The target is a cohesin domain-containing protein from a Gemmatimonadota bacterium.

Target sequence: MQRFVLLSLAASLSALTPVMAQSLELRAHQHSSGPVTAGIGDTVQIDVVARLDCLGVSGIDLHLSLPTSAFEVIDHSPEYAGIQPFSKGSLFDNVVTAYNGISDVPEVVAEDRTHFRYAALAGLGDSRVLKGDGLVASFEVVVQGTLNHAEVRIEDTPILETRLVLPDGTTERRFVSLNGIDVSTGLFLTAIEEGSWAQVKGAVD

Starting nanobody, numbered sequentially along the chain: EVQLVESGGGLVQAGESLRLSCAASGSIASADLVGWYRQPPGKQREGVAAIFSHGIIDYAESVKGRFAISKANAKNTVYLQMNSLRPEDTAVYYCKVWGEYYRYWGQGTQVTVSS

The predicted pose of the binder on its target:
């Protein structure tokens, strides 16, 4: 009689084995995981951090976007034509940068957003498998406008697909979790920062 | 929708040369990577040579100095010149084109190098 109930509970618990899942998140360079505030003229460094668990990969194709009115993307390689937003992180430090730039995809319909992309593939050396957790890449933005909750987004849409590339070179894997960040720019004051209130920035300018 | 067709494989003796071609049915000018991969008998597919965006070229260590990759955008074609071939170069050779919207592979062409 009680054995039936206990077997049901045991079967449920044994069926809940942990599933390793790949995640990607944006972090402001400081140790905050919550909302970030920044004034006009401030530079914000944003890290792209991956958790691959035990999954081996040979590359990544990363699509990001941010509100054009709030941010200007900083060129990290001004010696080359165009804008190269990303600096290489340690997780993919031995791979070839296949793309680093502003996205020129004509089907992007959001006129108010800047789209940018980082693609990295393991080189043609002896090892094709990358593992572990860590920094994929970083980029910097300058705050140029006022926007509450300016979202810096990791894109995963039918035309902007953020993917891992597996070692066979043909299989692509989606991330289970993609976590962007919100930045409140210009007109935002936090009580935590100062213990007092000042004129909201951006509104006077 | 881009199809890739490899040609130029065959049976050759060690020390000889082959030139592989990969014809694309559409434009490859905006690709992030065009390249050649190979699958030796009983082994996994491995990279041979690639042209990345901005003209960066990379080779596997085992083929540096012997193989040369090139592309002709006007002809939508990628080439692999293989010189001083060795029995270890025996494999099915695949063309790859990788871009923001597309990741295509060819069907492969057999290269066999006898000693």
């Amino acid at each position: 009689m009680q054995r039936f109930v206990l077997l049901s509970l045991a079967a449920s618990l044994s069926a809940l084995t942990p599933v390793m899942a790949q995640s990607l998140e944006l972090r402001a360079h400081q140790h905050s995981s919550g909302p970030v505030t920044a004034g006009i003229g401030d530079t914000v460094q944003i890290d792209v951090v991956a958790r691959l668990d035990c999954l081996g990969v040979s590359g990544i194709d990363l699509h990001l976007s941010l509100p054009t009115s709030a941010f200007e993307v900083i060129d990290h390689s001004p010696e080359y034509a165009g804008i190269q937003p990303f600096s290489k992180g340690s997780l993919f430090d031995n791979v070839v940068t296949a793309y680093n730039g502003i996205s020129d995809v004509p089907e992007v319909v959001a006129e108010d957003r800047t789209h940018f992309r980082y693609a990295a593939l393991a080189g043609l050396g002896d090892s094709r498998v990358l593992k572990g957790d860590g920094l994929v890449a970083s980029f910097e933005v300058v705050v140029q406008g006022t926007l509450n909750h300016a979202e810096v987004r990791i894109e995963d849409t039918p035309i902007l697909e953020t993917r891992l590339v597996l070692p066979d070179g043909t299989t692509e894997r989606r991330f289970v979790s993609l976590n962007g960040i919100d930045v409140s720019t210009g007109l935002f004051l936090t009580a935590i920062e100062e213990g007092s209130w000042a004129q909201v920035k951006g509104a006077v300018d | 929708e881009v199809q890739l067709v490899e040609s130029g494989g065959g049976l050759v003796q060690a020390g000889e040369s082959l030139r592989l071609s990969c014809a694309a049915s559409g434009s490859i000018a905006s690709a992030d990577l065009v390249g050649w991969y190979r699958q030796p008998p009983g082994k996994q597919r491995e990279g041979v040579a690639a042209i990345f965006s901005h003209g960066i070229i990379d080779y596997a260590e085992s083929v540096k100095g012997r193989f040369a990759i090139s592309k002709a955008n006007a002809k939508n074609t990628v080439y692999l010149q293989m010189n001083s071939l060795r029995p270890e170069d025996t494999a099915v050779y695949y063309c790859k084109v990788w871009g923001e919207y597309y990741r295509y592979w060819g069907q492969g062409t057999q290269v066999t190098v006898s000693s």

All structures and outcomes here are computed predictions, and none has been confirmed by experiment.

## Step 1: H54N

The binder's H54, in CDR2, has no stable contact with the target. H54N is classified as affinity-neutral in the prediction, so the starting design stays. The asparagine only grazes target V96 and T97, probably too lightly to matter.

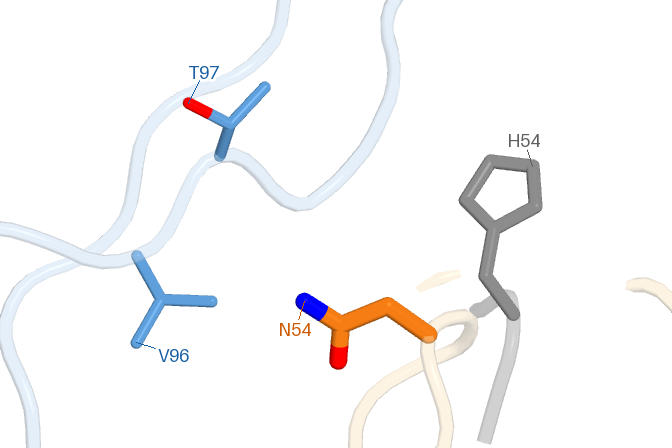
H54N beside target V96 and T97, with the old side chain gray, the new one orange and target residues blue. The close-ups each come from a single predicted structure, whose polar contacts are dashed; the text goes by what most predictions agree on, which may be fewer bonds.

## Step 2: W98F/Y101A

In the binder's CDR3, W98 rests against target D61, A119 and L121, and Y101 against target V105 and I159. The prediction is that W98F/Y101A weakens binding, and it is dropped. The variant cannot be placed reliably on the target. Shrinking both aromatic side chains plausibly costs packing, though their shares cannot be separated.

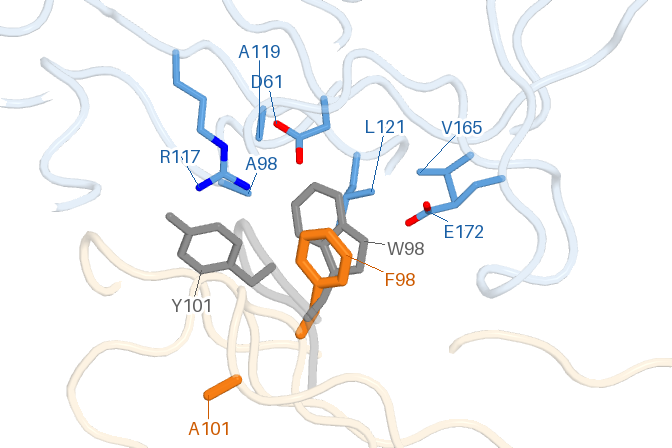
W98F/Y101A, with target residues including D61, A119 and L121.

## Step 3: L33R

The binder's L33, in CDR1, brushes target L121. The complex with L33R is predicted to be looser than with the best design so far, so leucine stays. No dependable binding geometry emerges. A long, charged side chain may fit poorly beside the target's leucine.

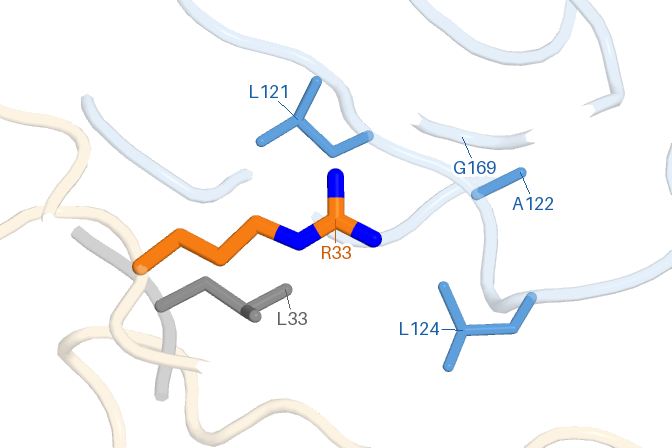
L33R, with target L121, A122, L124 and G169.

## Step 4: F52S

The binder's F52, in CDR2, covers V96, A98 and L121 on the target's strands. F52S is classified as affinity-reducing in the prediction and is discarded. The binder's placement becomes uncertain, likely because a small, polar serine cannot cover this hydrophobic patch.

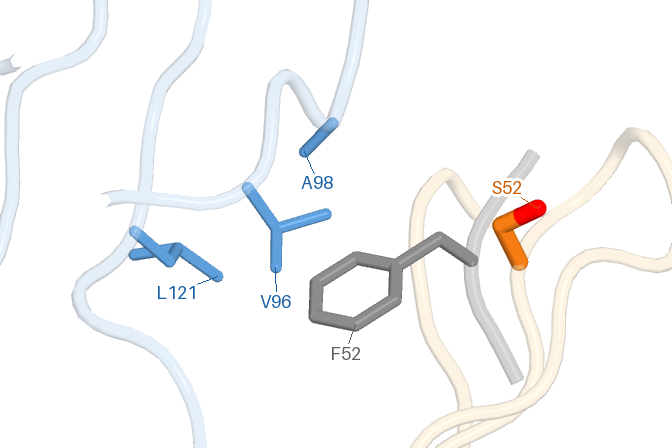
F52S laid onto the earlier design's pose, with target V96, A98 and L121.

## Step 5: G99Y

The binder's G99, in CDR3, lies just within reach of target D61 and R117. G99Y is expected to weaken binding, so glycine stays. The modelled complex is too uncertain to show new contacts. The loop may need glycine's backbone freedom or lack room for a ring.

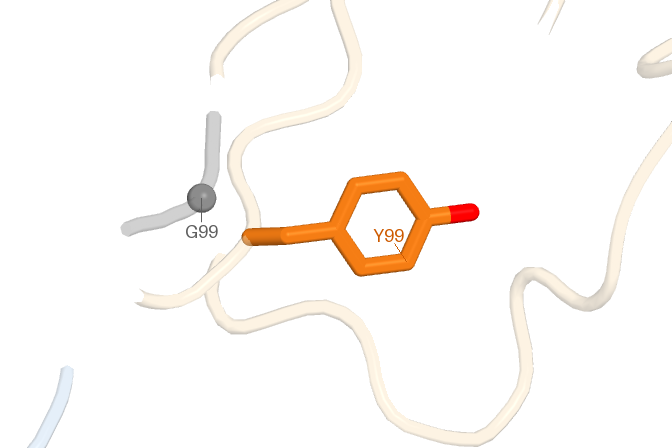
G99Y, with no target residue close enough to be drawn.

## Step 6: G99N

The same binder glycine, at the fringe of target D61 and R117, now becomes asparagine. The predicted complex is looser than with the best design so far, and G99N is dropped. Again there is no reliable placement, which suggests that even a modest polar side chain disturbs this loop.

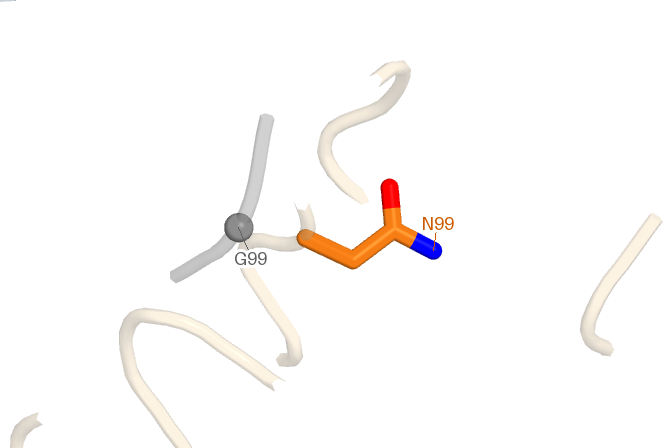
G99N, with no target residue near enough to appear.

## Step 7: H54L/E100P

The binder's H54 has no lasting target contact. Its E100, in CDR3, lies against target H63, V105 and R117, hydrogen-bonds to S103 and sits near the like-charged D104. H54L/E100P is classified as affinity-neutral in the prediction and is not carried forward.

L54 finds no steady partner, P100 keeps only the packing against target R117, and the binder's framework Y37 loses target L124. Relief of charge repulsion may offset these losses.

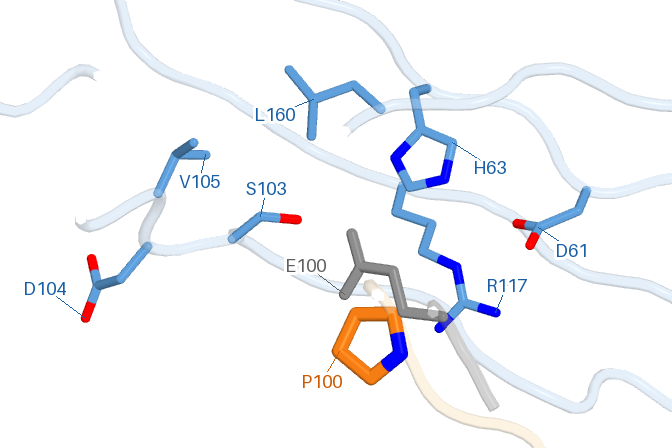
E100P, with target residues including H63, D104 and R117.

## Step 8: G99R/Y101N

The binder's G99 skims target D61 and R117, while its Y101 leans on target V105 and I159. The prediction is that G99R/Y101N weakens binding, so neither change is kept. No trustworthy arrangement is found. Given steps 5 and 6, losing glycine could be enough, although losing the tyrosine ring may contribute.

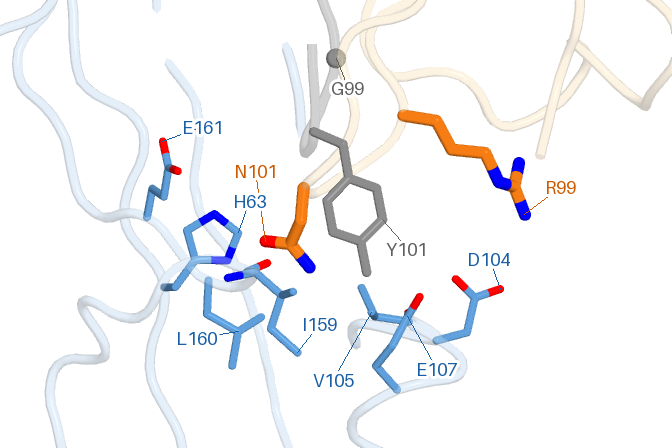
G99R/Y101N, with target residues including V105, E107 and I159.

## Step 9: F52L/R103S

The binder's F52 covers target V96, A98 and L121. Its R103, in CDR3, forms salt bridges with target D61 and E172, close to the like-charged R117. With F52L/R103S the complex is modelled as looser than with the best design so far, and both changes are dropped. The new contacts are unresolved, so reduced hydrophobic cover, lost charge pairing or both could be responsible.

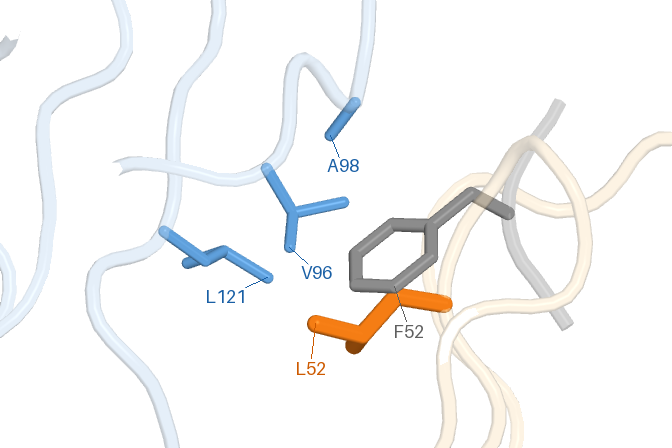
F52L, with target V96, A98 and L121.

## Step 10: D58N/G99P

The binder's D58, in CDR2, hydrogen-bonds to the backbone of target L124, and its G99 lightly touches target D61 and R117. D58N/G99P is classified as affinity-reducing in the prediction, leaving the starting design in place. The variant has no dependable position on the target. Rigid proline may distort CDR3, and the effect of D58N alone is unknown.

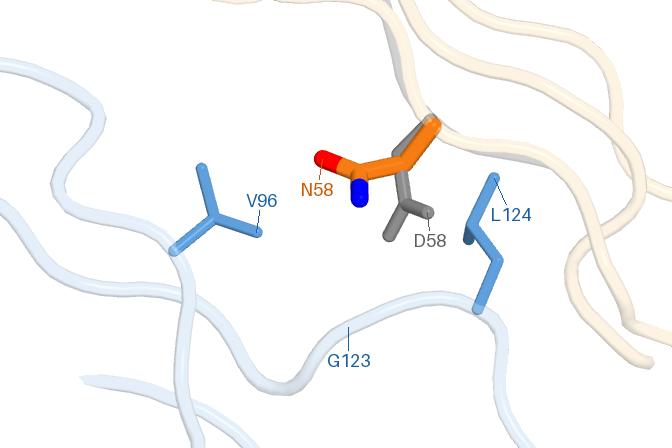
D58N laid onto the earlier design's pose, with target V96, G123 and L124.

## Step 11: Y101R

The binder's Y101 sits against the target's loop residues V105 and I159. Y101R is expected to strengthen binding, and this variant becomes the best design so far.

Arginine keeps the packing against target V105 and adds a salt bridge to E107, the likely source of the gain. Elsewhere, binder Y37 shifts from target L124 to T170, binder D58 meets target G123, and binder Y59 forms a backbone-to-backbone hydrogen bond with target G125.

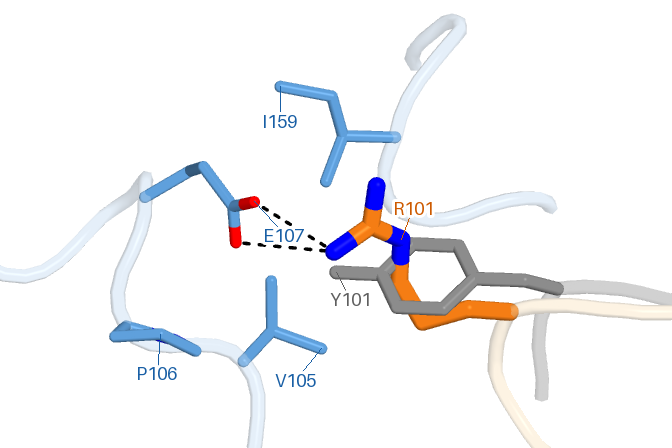
Y101R, with target V105, P106, E107 and I159.

## Step 12: I56S/W98Y

The binder's I56, in CDR2, grazes target V96. Its W98 rests on target D61, A119 and L121 and now also hydrogen-bonds to E172. The complex bearing I56S/W98Y is predicted to be looser than with Y101R alone, so the pair is discarded.

S56 has no stable contact. Y98 packs against and hydrogen-bonds to target D61 but gives up A119, L121 and E172, while binder L33 picks up target L121. As in step 2, a smaller ring may underfill the tryptophan's site, though neither step isolates that change.

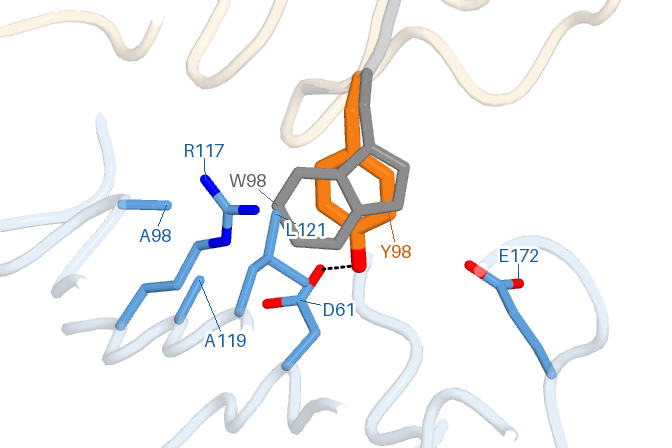
W98Y, with target residues including D61, A119, L121 and E172.

## Step 13: H54N/D58E

The binder's H54 still lacks a steady partner. Its D58 lies against target G123 and L124 and hydrogen-bonds to the L124 backbone. H54N/D58E is classified as strongly affinity-enhancing in the prediction, and both changes join Y101R.

N54 hydrogen-bonds to the backbone of target T97. E58 bonds to the backbone of target G123, stays against L124 and forms a salt bridge with R128, despite the nearby negative D126. Binder L33 and A50 close onto target G123, and binder Y37 bonds to its backbone. The binder's Y59 bond to target G125 and its R45 contact with target T170 are lost.

Glutamate's extra reach may reseat this target loop against the binder. H54N alone is neutral in step 1, which points toward D58E or a joint effect, but that comparison lacks Y101R.

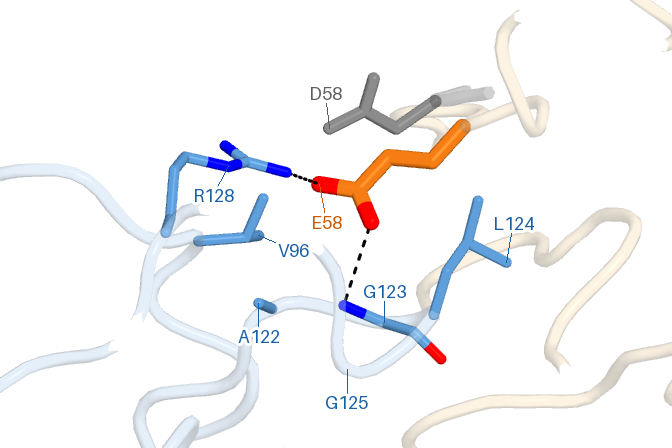
D58E, with target residues including G123, L124 and R128.

## Step 14: A29S/E100M

The binder's A29, in CDR1, makes no persistent contact. Its E100 touches target H63, V105 and R117 and bonds to S103, still near the acidic D104. The prediction is that A29S/E100M strengthens binding, and both changes are carried forward.

S29 gains no stable contact, while M100 lies against target H63 and R117. Binder R101 trades its packing on target V105 for a hydrogen bond to the D104 backbone. Methionine plausibly removes repulsion while preserving packing, although a contribution from A29S cannot be excluded.

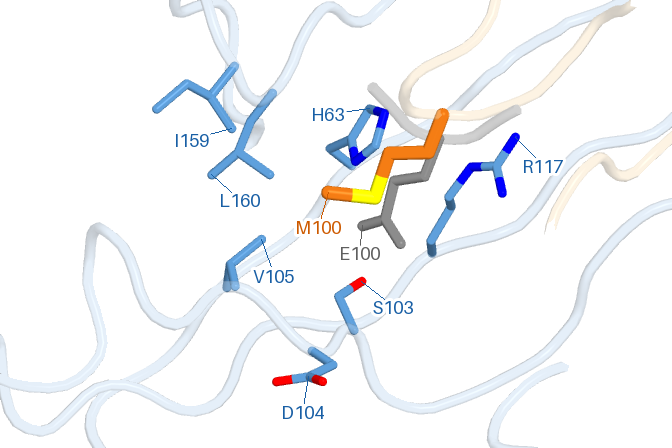
E100M, with target residues including H63, D104 and R117.

## Step 15: M100G

The binder's M100 rests on target H63 and R117. With M100G the complex is expected to be looser than with the best design so far, so methionine stays.

Glycine only brushes target D61 and R117. Binder W98 loses target A119, and binder R101 loses its bond to target D104. Together with the proline in step 7, this suggests that an uncharged residue here also needs enough length to pack.

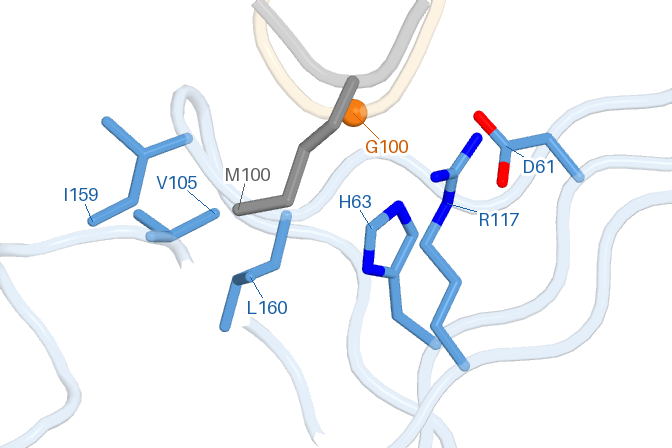
M100G, with target residues including D61, H63 and R117.

## Step 16: L33V/N54G

The binder's L33 sits against target G123, and its N54 bonds to the backbone of target T97. L33V/N54G is classified as strongly affinity-reducing in the prediction and is dropped.

V33 merely skims target A98 and L121, and G54 has no steady contact. Binder Y37 loses its hold on target G123 and L124, and binder A50 also loses G123, although binder M100 gains target V105. The fit around the target's G123 loop seems to loosen as the T97 bond disappears, but the cost cannot be assigned to either change alone.

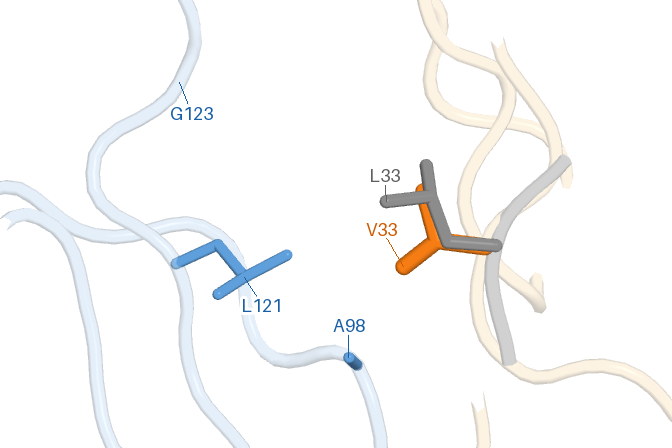
L33V, with target A98, L121 and G123.

## The final design and what the target favors

The best design overall comes from step 14 and carries A29S/H54N/D58E/E100M/Y101R. It is predicted to bind far better than the starting nanobody, with a confidently modelled interface.

Final sequence: EVQLVESGGGLVQAGESLRLSCAASGSISSADLVGWYRQPPGKQREGVAAIFSNGIIEYAESVKGRFAISKANAKNTVYLQMNSLRPEDTAVYYCKVWGMRYRYWGQGTQVTVSS

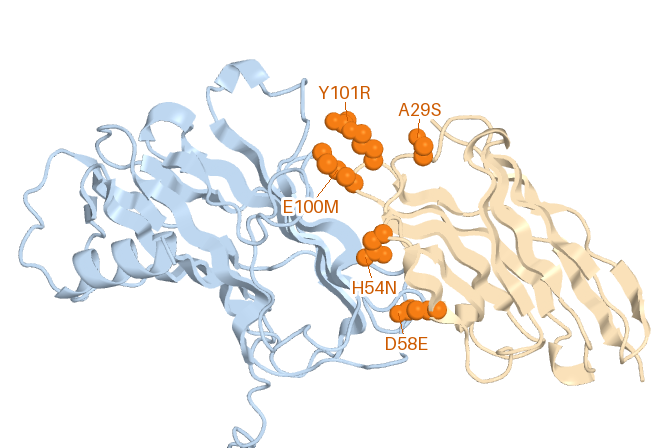
The whole final complex, with the target pale blue, the binder pale orange and side chains that differ from the start as orange spheres.

The predictions favor large aromatic side chains over the target's strands: binder F52 on target V96, A98 and L121, and binder W98 on target D61, A119 and L121.

In CDR3 they favor glycine at 99, a long uncharged side chain at 100, and arginines facing acids, with binder R101 at target E107 and binder R103 at target D61 and E172.

They also favor hydrogen bonds to the target's backbone: from binder N54 to target T97, and from binder E58 and Y37 to target G123, with binder L33 and A50 packed alongside. The binder's D32, K96 and W105 meet target R117, G169 and T170 respectively but, like its Y37 and A50, are never varied.

The clearest things to avoid in the binder are replacing G99, serine at 52, arginine at 33 and glycine at 100. The predictions also disfavor smaller rings at 98, loss of R103, and trimming L33 and N54 together, though that evidence comes only from paired changes.